User: This site on a carboxymuconolactone decarboxylase family protein mixes hydrophobic side chains with acidic ones and exposed backbone. How can a 67-residue minibinder cover the greasy surface while satisfying the polar groups?

Target: MEYFPIMLEEDFEQTYPEIHREVCEVLGMGFVPNIFRCLTNVSPELALASWGMVKNNLCGGELSRVSKEILFSYIAFKRNCQYCHVAHHAMALKFGHDDQDIIEIVNDIESVRNPVLKSVLQFADVCMAHDFNASVEMYEDLEDIGLEKEEIIELIGMVSCSLYMVNLADSLSVDIDKRFTDYTENAA

Starting binder: MSREELREFLEKRVFFYYYFLPDGDYSSPEDLVEYVVEKMKERGEKPTEEEIEIIREIVKENADRLT

Predicted starting complex, target first:
Amino acid sequence: MEYFPIMLEEDFEQTYPEIHREVCEVLGMGFVPNIFRCLTNVSPELALASWGMVKNNLCGGELSRVSKEILFSYIAFKRNCQYCHVAHHAMALKFGHDDQDIIEIVNDIESVRNPVLKSVLQFADVCMAHDFNASVEMYEDLEDIGLEKEEIIELIGMVSCSLYMVNLADSLSVDIDKRFTDYTENAA
Amino acid sequence: MSREELREFLEKRVFFYYYFLPDGDYSSPEDLVEYVVEKMKERGEKPTEEEIEIIREIVKENADRLT
């Protein structure tokens, strides 16, 4: 029996119909993932704040959803968070329309040859290591590949959001959603 | 800037606009070329005819990855 049980989605929808609709539509997967239904059982305020992080950093902004899903999946991989890795692997495939390049990236995230993605993932490594001198030096590199200042802050926000969600999901021991696992197994 | 340095610069722009700026699907290599050129113009990086030809070469060389 789990210490932090997951609210049934029917109960979540009946109790929080507006949030259920928003998550289904804005996250774009058609359901509310386990992490949010787990949090809502004991702290609706933390669940709402956590959704706000994902909504604004991952689902909003100027940078493509697929690129931020790749970044999130990479961070989850580096932090050994199975929940977030599987979830954002599935979403990278979905928002990348299962094209061959996205399939290759998610199967071997460390061997990314795309020079822009590689630079962004290297920037994430530097941010995660808290190497402030290296991160400052990379701002010019990121501008050279095409990012403006506003997009660089969006990347920093996405790294922060990813680390927040990874720590949260791992610390709660949230079971992986079957609908994410089924998606990745059936998308091939 | 040498032609090789220019190609490296334009390659970064092609991959940046393809992966990082959400603006829909590209049905052909030429659609992607037009998109990249339009985005560069919007950002004040008005490509020359030589630069546009280099962009076409980059898109063609990477077609399996970009379209």
């Amino acid at each position: 029996m789990e210490y932090f049980p997951i609210m049934l989605e029917e109960d979540f929808e009946q109790t929080y119909p507006e949030i259920h609709r928003e998550v289904c539509e804005v996250l774009g997967m058609g359901f509310v993932p386990n992490i949010f239904r787990c949090l809502t059982n004991v702290s609706p305020e933390l669940a709402l704040a956590s959704w706000g992080m994902v909504k604004n950093n991952l689902c909003g902004g100027e940078l493509s959803r697929v690129s931020k899903e790749i970044l999130f999946s990479y961070i989850a991989f580096k932090r050994n968070c199975q929940y977030c890795h599987v979830a954002h692997h599935a979403m990278a495939l979905k928002f990348g329309h299962d094209d061959q390049d996205i399939i290759e990236i998610v199967n071997d995230i460390e061997s990314v040859r795309n020079p822009v993605l590689k630079s962004v993932l290297q920037f994430a490594d530097v941010c995660m290591a808290h190497d402030f001198n290296a991160s400052v030096e990379m701002y010019e590199d990121l501008e050279d590949i095409g990012l403006e200042k506003e997009e660089i802050i969006e990347l920093i926000g996405m790294v922060s959001c990813s680390l927040y969600m990874v720590n949260l999901a791992d610390s709660l021991s949230v079971d992986i959603d079957k609908r994410f696992t089924d998606y990745t197994e059936n998308a091939a | 800037m040498s032609r090789e340095e220019l190609r490296e610069f334009l390659e970064k722009r092609v991959f940046f606009y393809y992966y990082f700026l959400p603006d829909g699907d590209y049905s052909s290599p030429e659609d992607l070329v037009e998109y990249v050129v339009e985005k560069m113009k919007e950002r004040g990086e008005k490509p020359t005819e030589e630069e546009i030809e280099i962009i076409r070469e980059i898109v063609k060389e990477n077609a399996d990855r970009l379209t």

Advisor: Each variant can be compared with the parent sequence, meaning the best design so far. All structures and outcomes here are computed predictions, untested by experiment.

User: I need a binder at least as good as the parent sequence. Does K12R/Y18M/R65H clear that bar?

Advisor: No, it is predicted to fall short. In the parent, Lys12 touches target Ile145, Arg65 touches target Arg113, and Tyr18 has no steady partner. The variant cannot be placed reliably, so contacts cannot explain the decline.

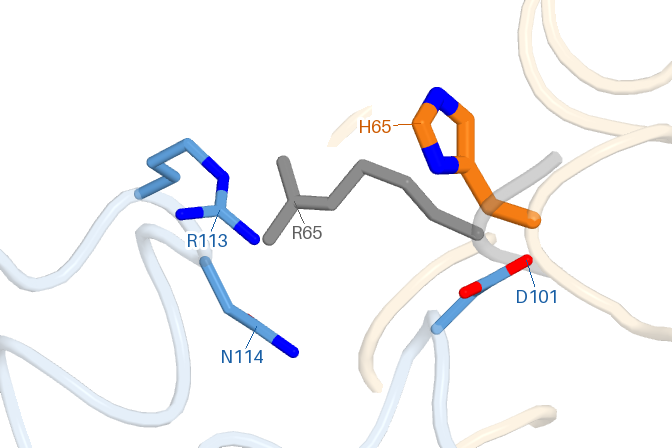
R65H is shown with the old side chain gray, the new one orange, and target Asp101, Arg113 and Asn114 blue. These views use one predicted model apiece and draw its polar contacts as dashes; a bond that most other predictions lack is treated as absent in the text.

User: Determine whether binding rises after K12Y/F15W/E38R.

Advisor: No, predicted binding falls. Binder Phe15 rests against target Asn114, Pro115 and Val116, while binder Glu38 makes no lasting contact. Tryptophan may be too bulky there, but without a dependable pose the cause stays open.

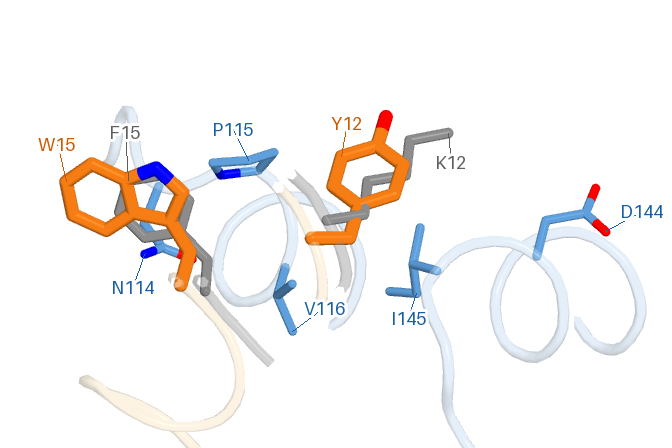
F15W and K12Y are shown with target Asn114, Pro115, Val116 and Ile145.

User: Is this binder improved by Y19F/R65Y?

Advisor: It appears so, by a large predicted margin. Binder Tyr19 hydrogen-bonds to target Asp101 and touches Asn114. Lacking the hydroxyl, Phe19 instead settles against target Val66, Ser67, Ile70 and Leu117, keeping its backbone bond to Ser64. Binder Tyr65 extends the old contact with target Arg113 to Asp101 and Asn114. Plausibly one ring fills a greasy pocket while the other covers its polar rim, though their effects are not separable. Both carry forward.

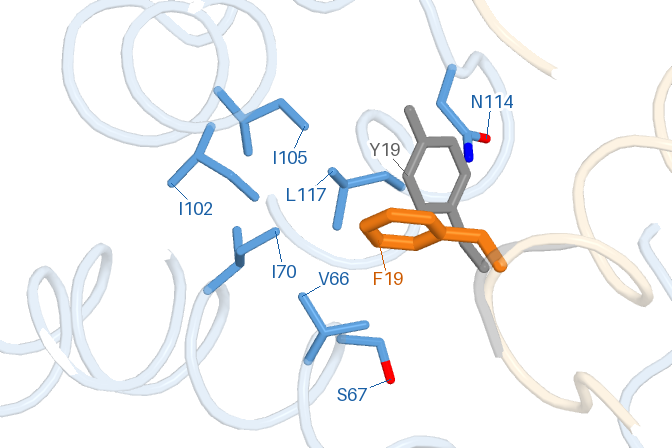
Y19F is shown with target Val66, Ser67, Ile70 and Leu117.

User: Is F9M/Y18W better, worse, or the same as the parent sequence?

Advisor: Better, by prediction, and both mutations are kept. Binder Met9 only grazes target Asp144, as Phe9 does, and Trp18 brushes target Ile102 and Asn114 where Tyr18 has no steady contact. Binder Arg13 gains packing against target Ile145, while Tyr65 loses it against target Asp101. These small shifts do not clearly explain the gain.

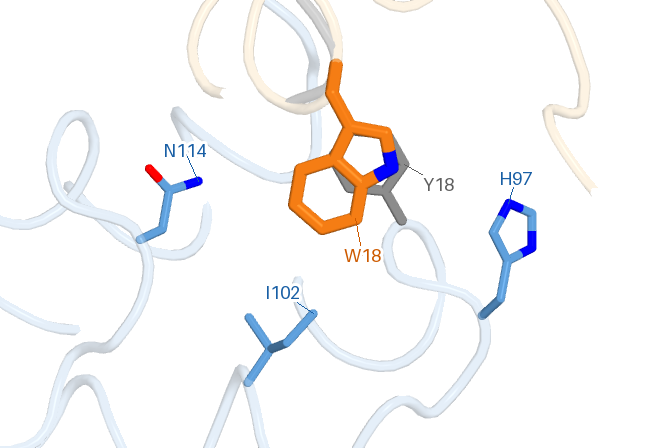
Y18W is shown with target His97, Ile102 and Asn114.

User: Does K12Y/F20M/L21H at least match the parent sequence?

Advisor: Yes, it is predicted to surpass it. Binder Tyr12 adds target Pro115 to lysine's contact with Ile145. Binder Met20 retains phenylalanine's backbone bond to target Ser64 and contacts with Ser67, Val116 and Val120, trading Leu117 for Leu63. Where binder Leu21 simply touches target Glu62 and Leu63, His21 hydrogen-bonds to target Glu151 and the Glu62 backbone, suggesting that a polar ring suits this acidic edge. Binder Arg13 and Phe16 lose some packing, but this variant becomes the parent.

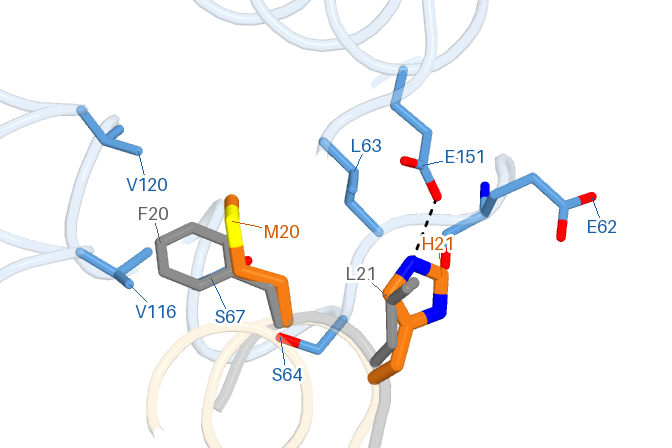
F20M and L21H are shown with target Glu62, Leu63, Val120 and Glu151.

User: Does binding rise after F19M/H21F?

Advisor: No, modelled binding falls sharply. Binder Met19 loses the ring's contacts with target Ile70 and Leu117, and Phe21 cannot form histidine's hydrogen bonds. Either loss could be responsible.

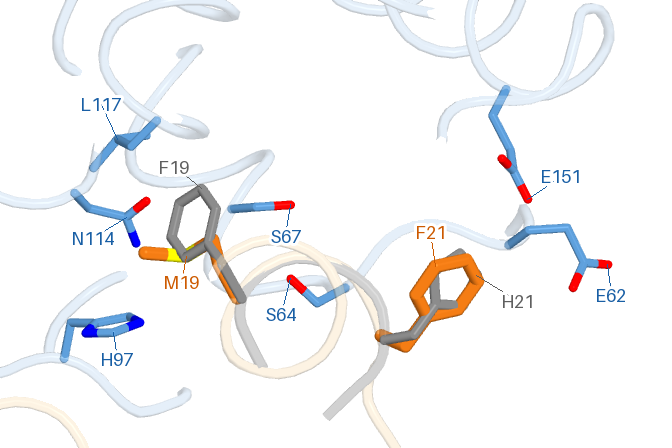
F19M and H21F are shown with target Glu62, Ser67, Leu117 and Glu151.

User: Is the binder improved by M9Q/M20Y?

Advisor: It appears not; predicted binding worsens. Binder Gln9 still skims target Asp144, and Tyr20 keeps methionine's partners. Target Val116 exchanges binder Phe15 for Tyr12 and Phe16. The contacts offer no clear reason.

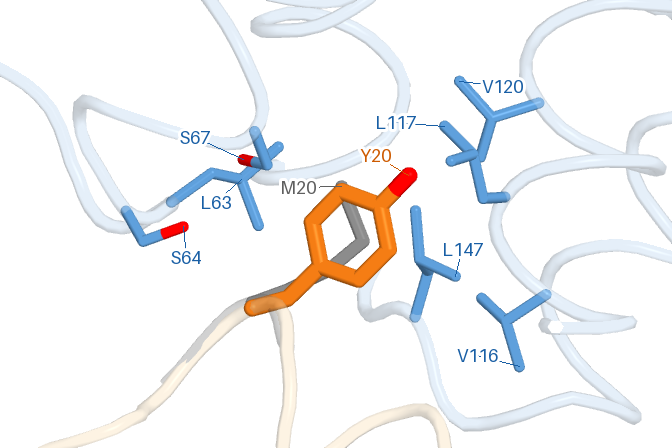
M20Y is shown with target Leu63, Ser67, Val116 and Val120.

User: Is F16L/M20I/R43E better, worse, or the same?

Advisor: Far worse in the prediction, with a shifted pose. Binder Arg43 forms salt bridges with target Glu148 and Glu151 and bonds to the Gly146 backbone; Glu43 instead brings a probably repulsive charge near target Glu148. Binder Leu16 loses target Ile145 and Leu147, and Ile20 leaves methionine's site for target Leu147 and Glu151. Each could contribute.

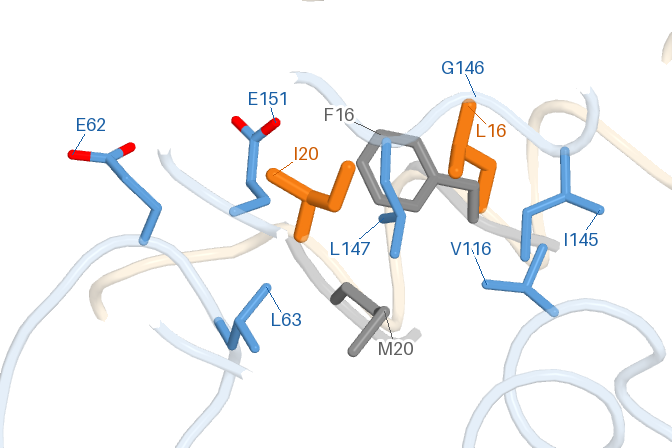
M20I and F16L are shown with target Val116, Gly146, Leu147 and Glu151.

User: I need to equal the parent sequence or beat it. Does F15L/H21L manage that?

Advisor: No, it is expected to fall far short. Binder Leu15 keeps target Pro115 but loses Asn114 and Val116, and Leu21 forfeits histidine's hydrogen bonds. The binder's third helix also loosens, with Asn62 and Asp64 releasing target Arg113.

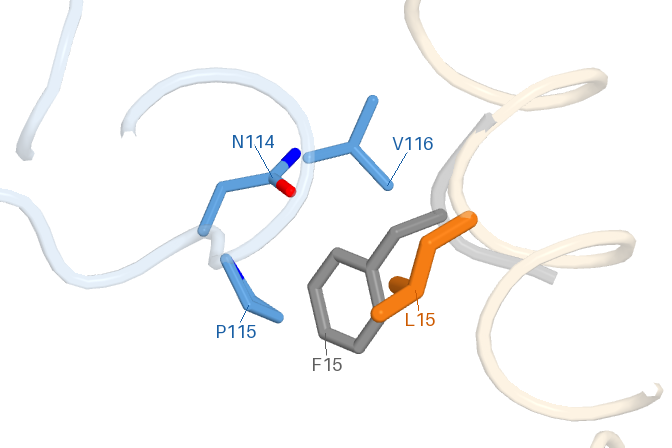
F15L is shown with target Asn114, Pro115 and Val116.

User: Determine whether binding rises after R13I/M20H.

Advisor: No, computed binding drops steeply, and no reliable pose emerges. Isoleucine cannot reproduce binder Arg13's hydrogen bonds to the target backbone at Asp144 and Ile145, and histidine may be too polar for binder Met20's surroundings. Both explanations are inferences.

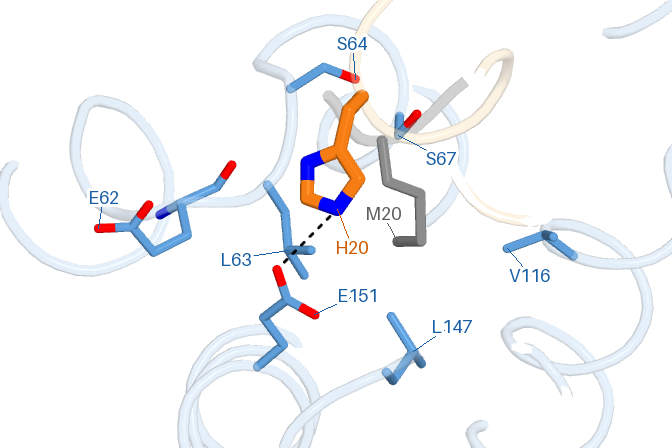
M20H is shown with target Leu63, Ser64, Ser67 and Val116.

User: Does Y12M/F19L/M20I improve the binder?

Advisor: It appears not; predicted binding is much weaker. Binder Met12 keeps tyrosine's partners, but Leu19 loses target Ile70, and Ile20 loses target Ser67 and Val120. The replacements are all hydrophobic, so shape and reach seem to matter too.

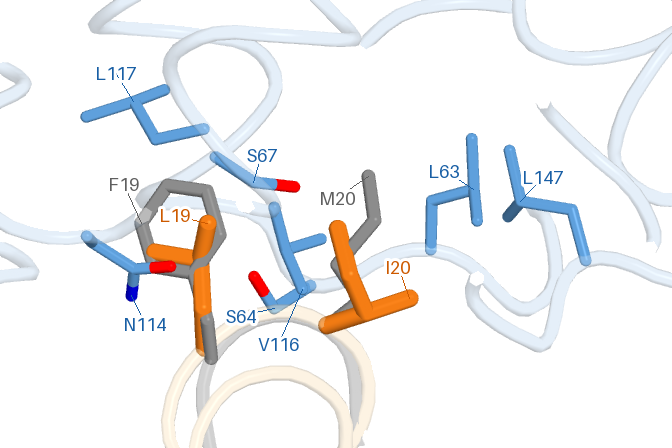
F19L and M20I are shown with target Leu63, Ser67, Val116 and Leu117.

User: Is Y12R/R13Y better, worse, or the same as the parent sequence?

Advisor: Much worse, by prediction, and its placement is uncertain. In the parent, Tyr12 covers target Pro115 and Ile145 while Arg13 bonds to target backbone. Swapping them may mismatch both chemistries.

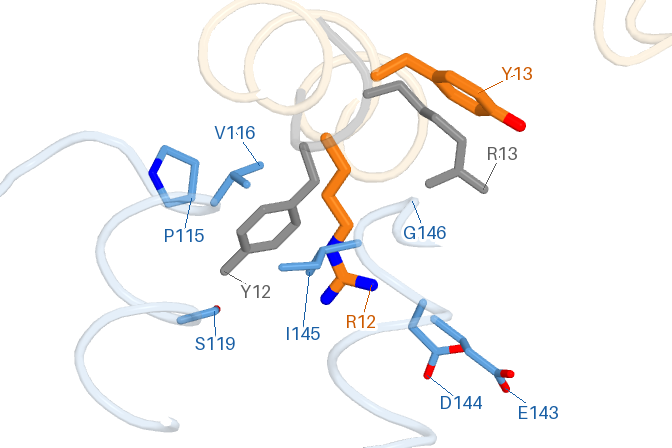
Y12R and R13Y are shown with target Pro115, Asp144 and Ile145.

User: Does R13K/F15Y/R43G clear the bar set by the parent sequence?

Advisor: No, it is predicted to miss widely. Binder Tyr15 retains phenylalanine's contacts, but neither Lys13 nor Gly43 holds the target steadily. Losing the arginines' polar bonds is the likely cause, though no mutation is isolated.

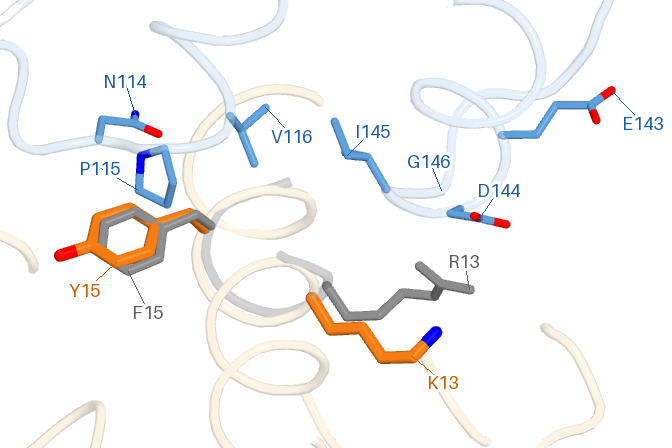
F15Y and R13K are shown with target Asn114, Pro115, Asp144 and Ile145.

User: Does binding rise with Y12W/H21W?

Advisor: No, expected binding falls greatly. Binder Trp12 adds target Val116 and a bond to the Ile145 backbone, but Trp21 loses histidine's hydrogen bonds. The pose shifts, and binder Arg13 releases the target backbone. The larger rings may displace more than they add.

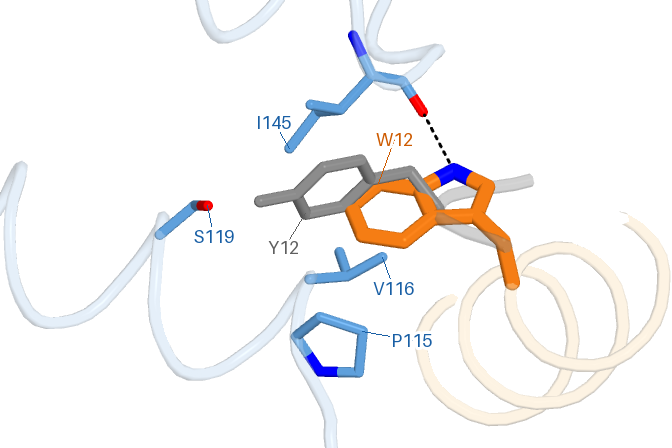
Y12W is shown with target Pro115, Val116, Ser119 and Ile145.

User: Is this binder improved by F15V/H21F?

Advisor: It appears not; modelled binding is far poorer. Binder Val15 keeps target Val116 but loses Asn114 and Pro115, perhaps for lack of reach. Binder Phe21 only brushes histidine's former partners, and binder Asn62 and Asp64 let go of target Arg113.

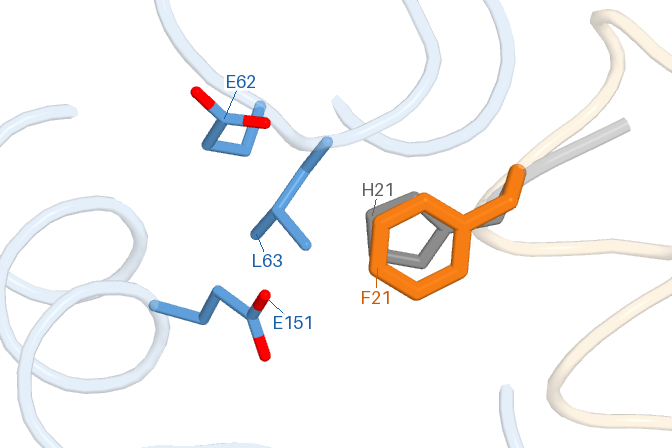
H21F is shown with target Glu62, Leu63 and Glu151.

User: Which design is best overall?

Advisor: The one carrying F9M, K12Y, Y18W, Y19F, F20M, L21H and R65Y, which has a confidently modelled interface and is predicted to bind far better than the start.

Its sequence: MSREELREMLEYRVFFYWFMHPDGDYSSPEDLVEYVVEKMKERGEKPTEEEIEIIREIVKENADYLT

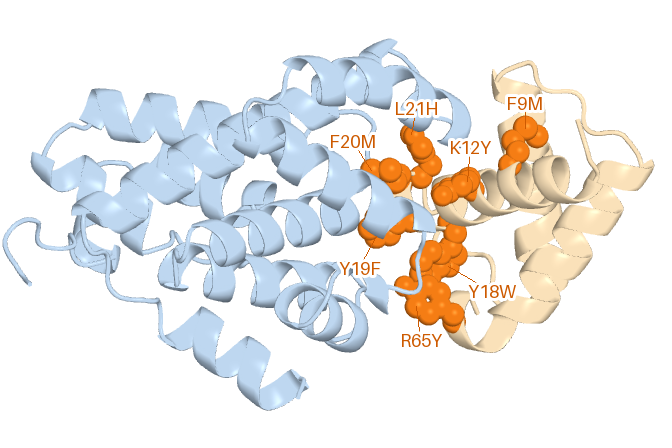
The final complex is shown with the target pale blue, the binder pale orange, and side chains that differ from the start as orange spheres.

User: What does this target want from a binder?

Advisor: The predictions favor a hydrophobic face on the binder's first helix: Tyr12, Phe15 and Phe16 over the patch around target Pro115, Val116 and Ile145, Phe19 reaching target Ile70 and Leu117, and flexible Met20 against target Leu63 and Val120.

Around it they favor polar partners: binder Arg13 for the target backbone at Asp144 and Ile145, His21 for target Glu62 and Glu151, and Arg43 for target Glu148 and Glu151. Binder Asn62, Asp64 and Tyr65 gather around target Arg113.

Because the mutations come in groups, single-position lessons remain tentative. Still, the predictions argue against replacing the binder's interface arginines, exchanging its rings at 15, 16 or 19 for aliphatic chains, putting isoleucine or a polar ring at 20, and giving up His21 for a hydrophobic residue.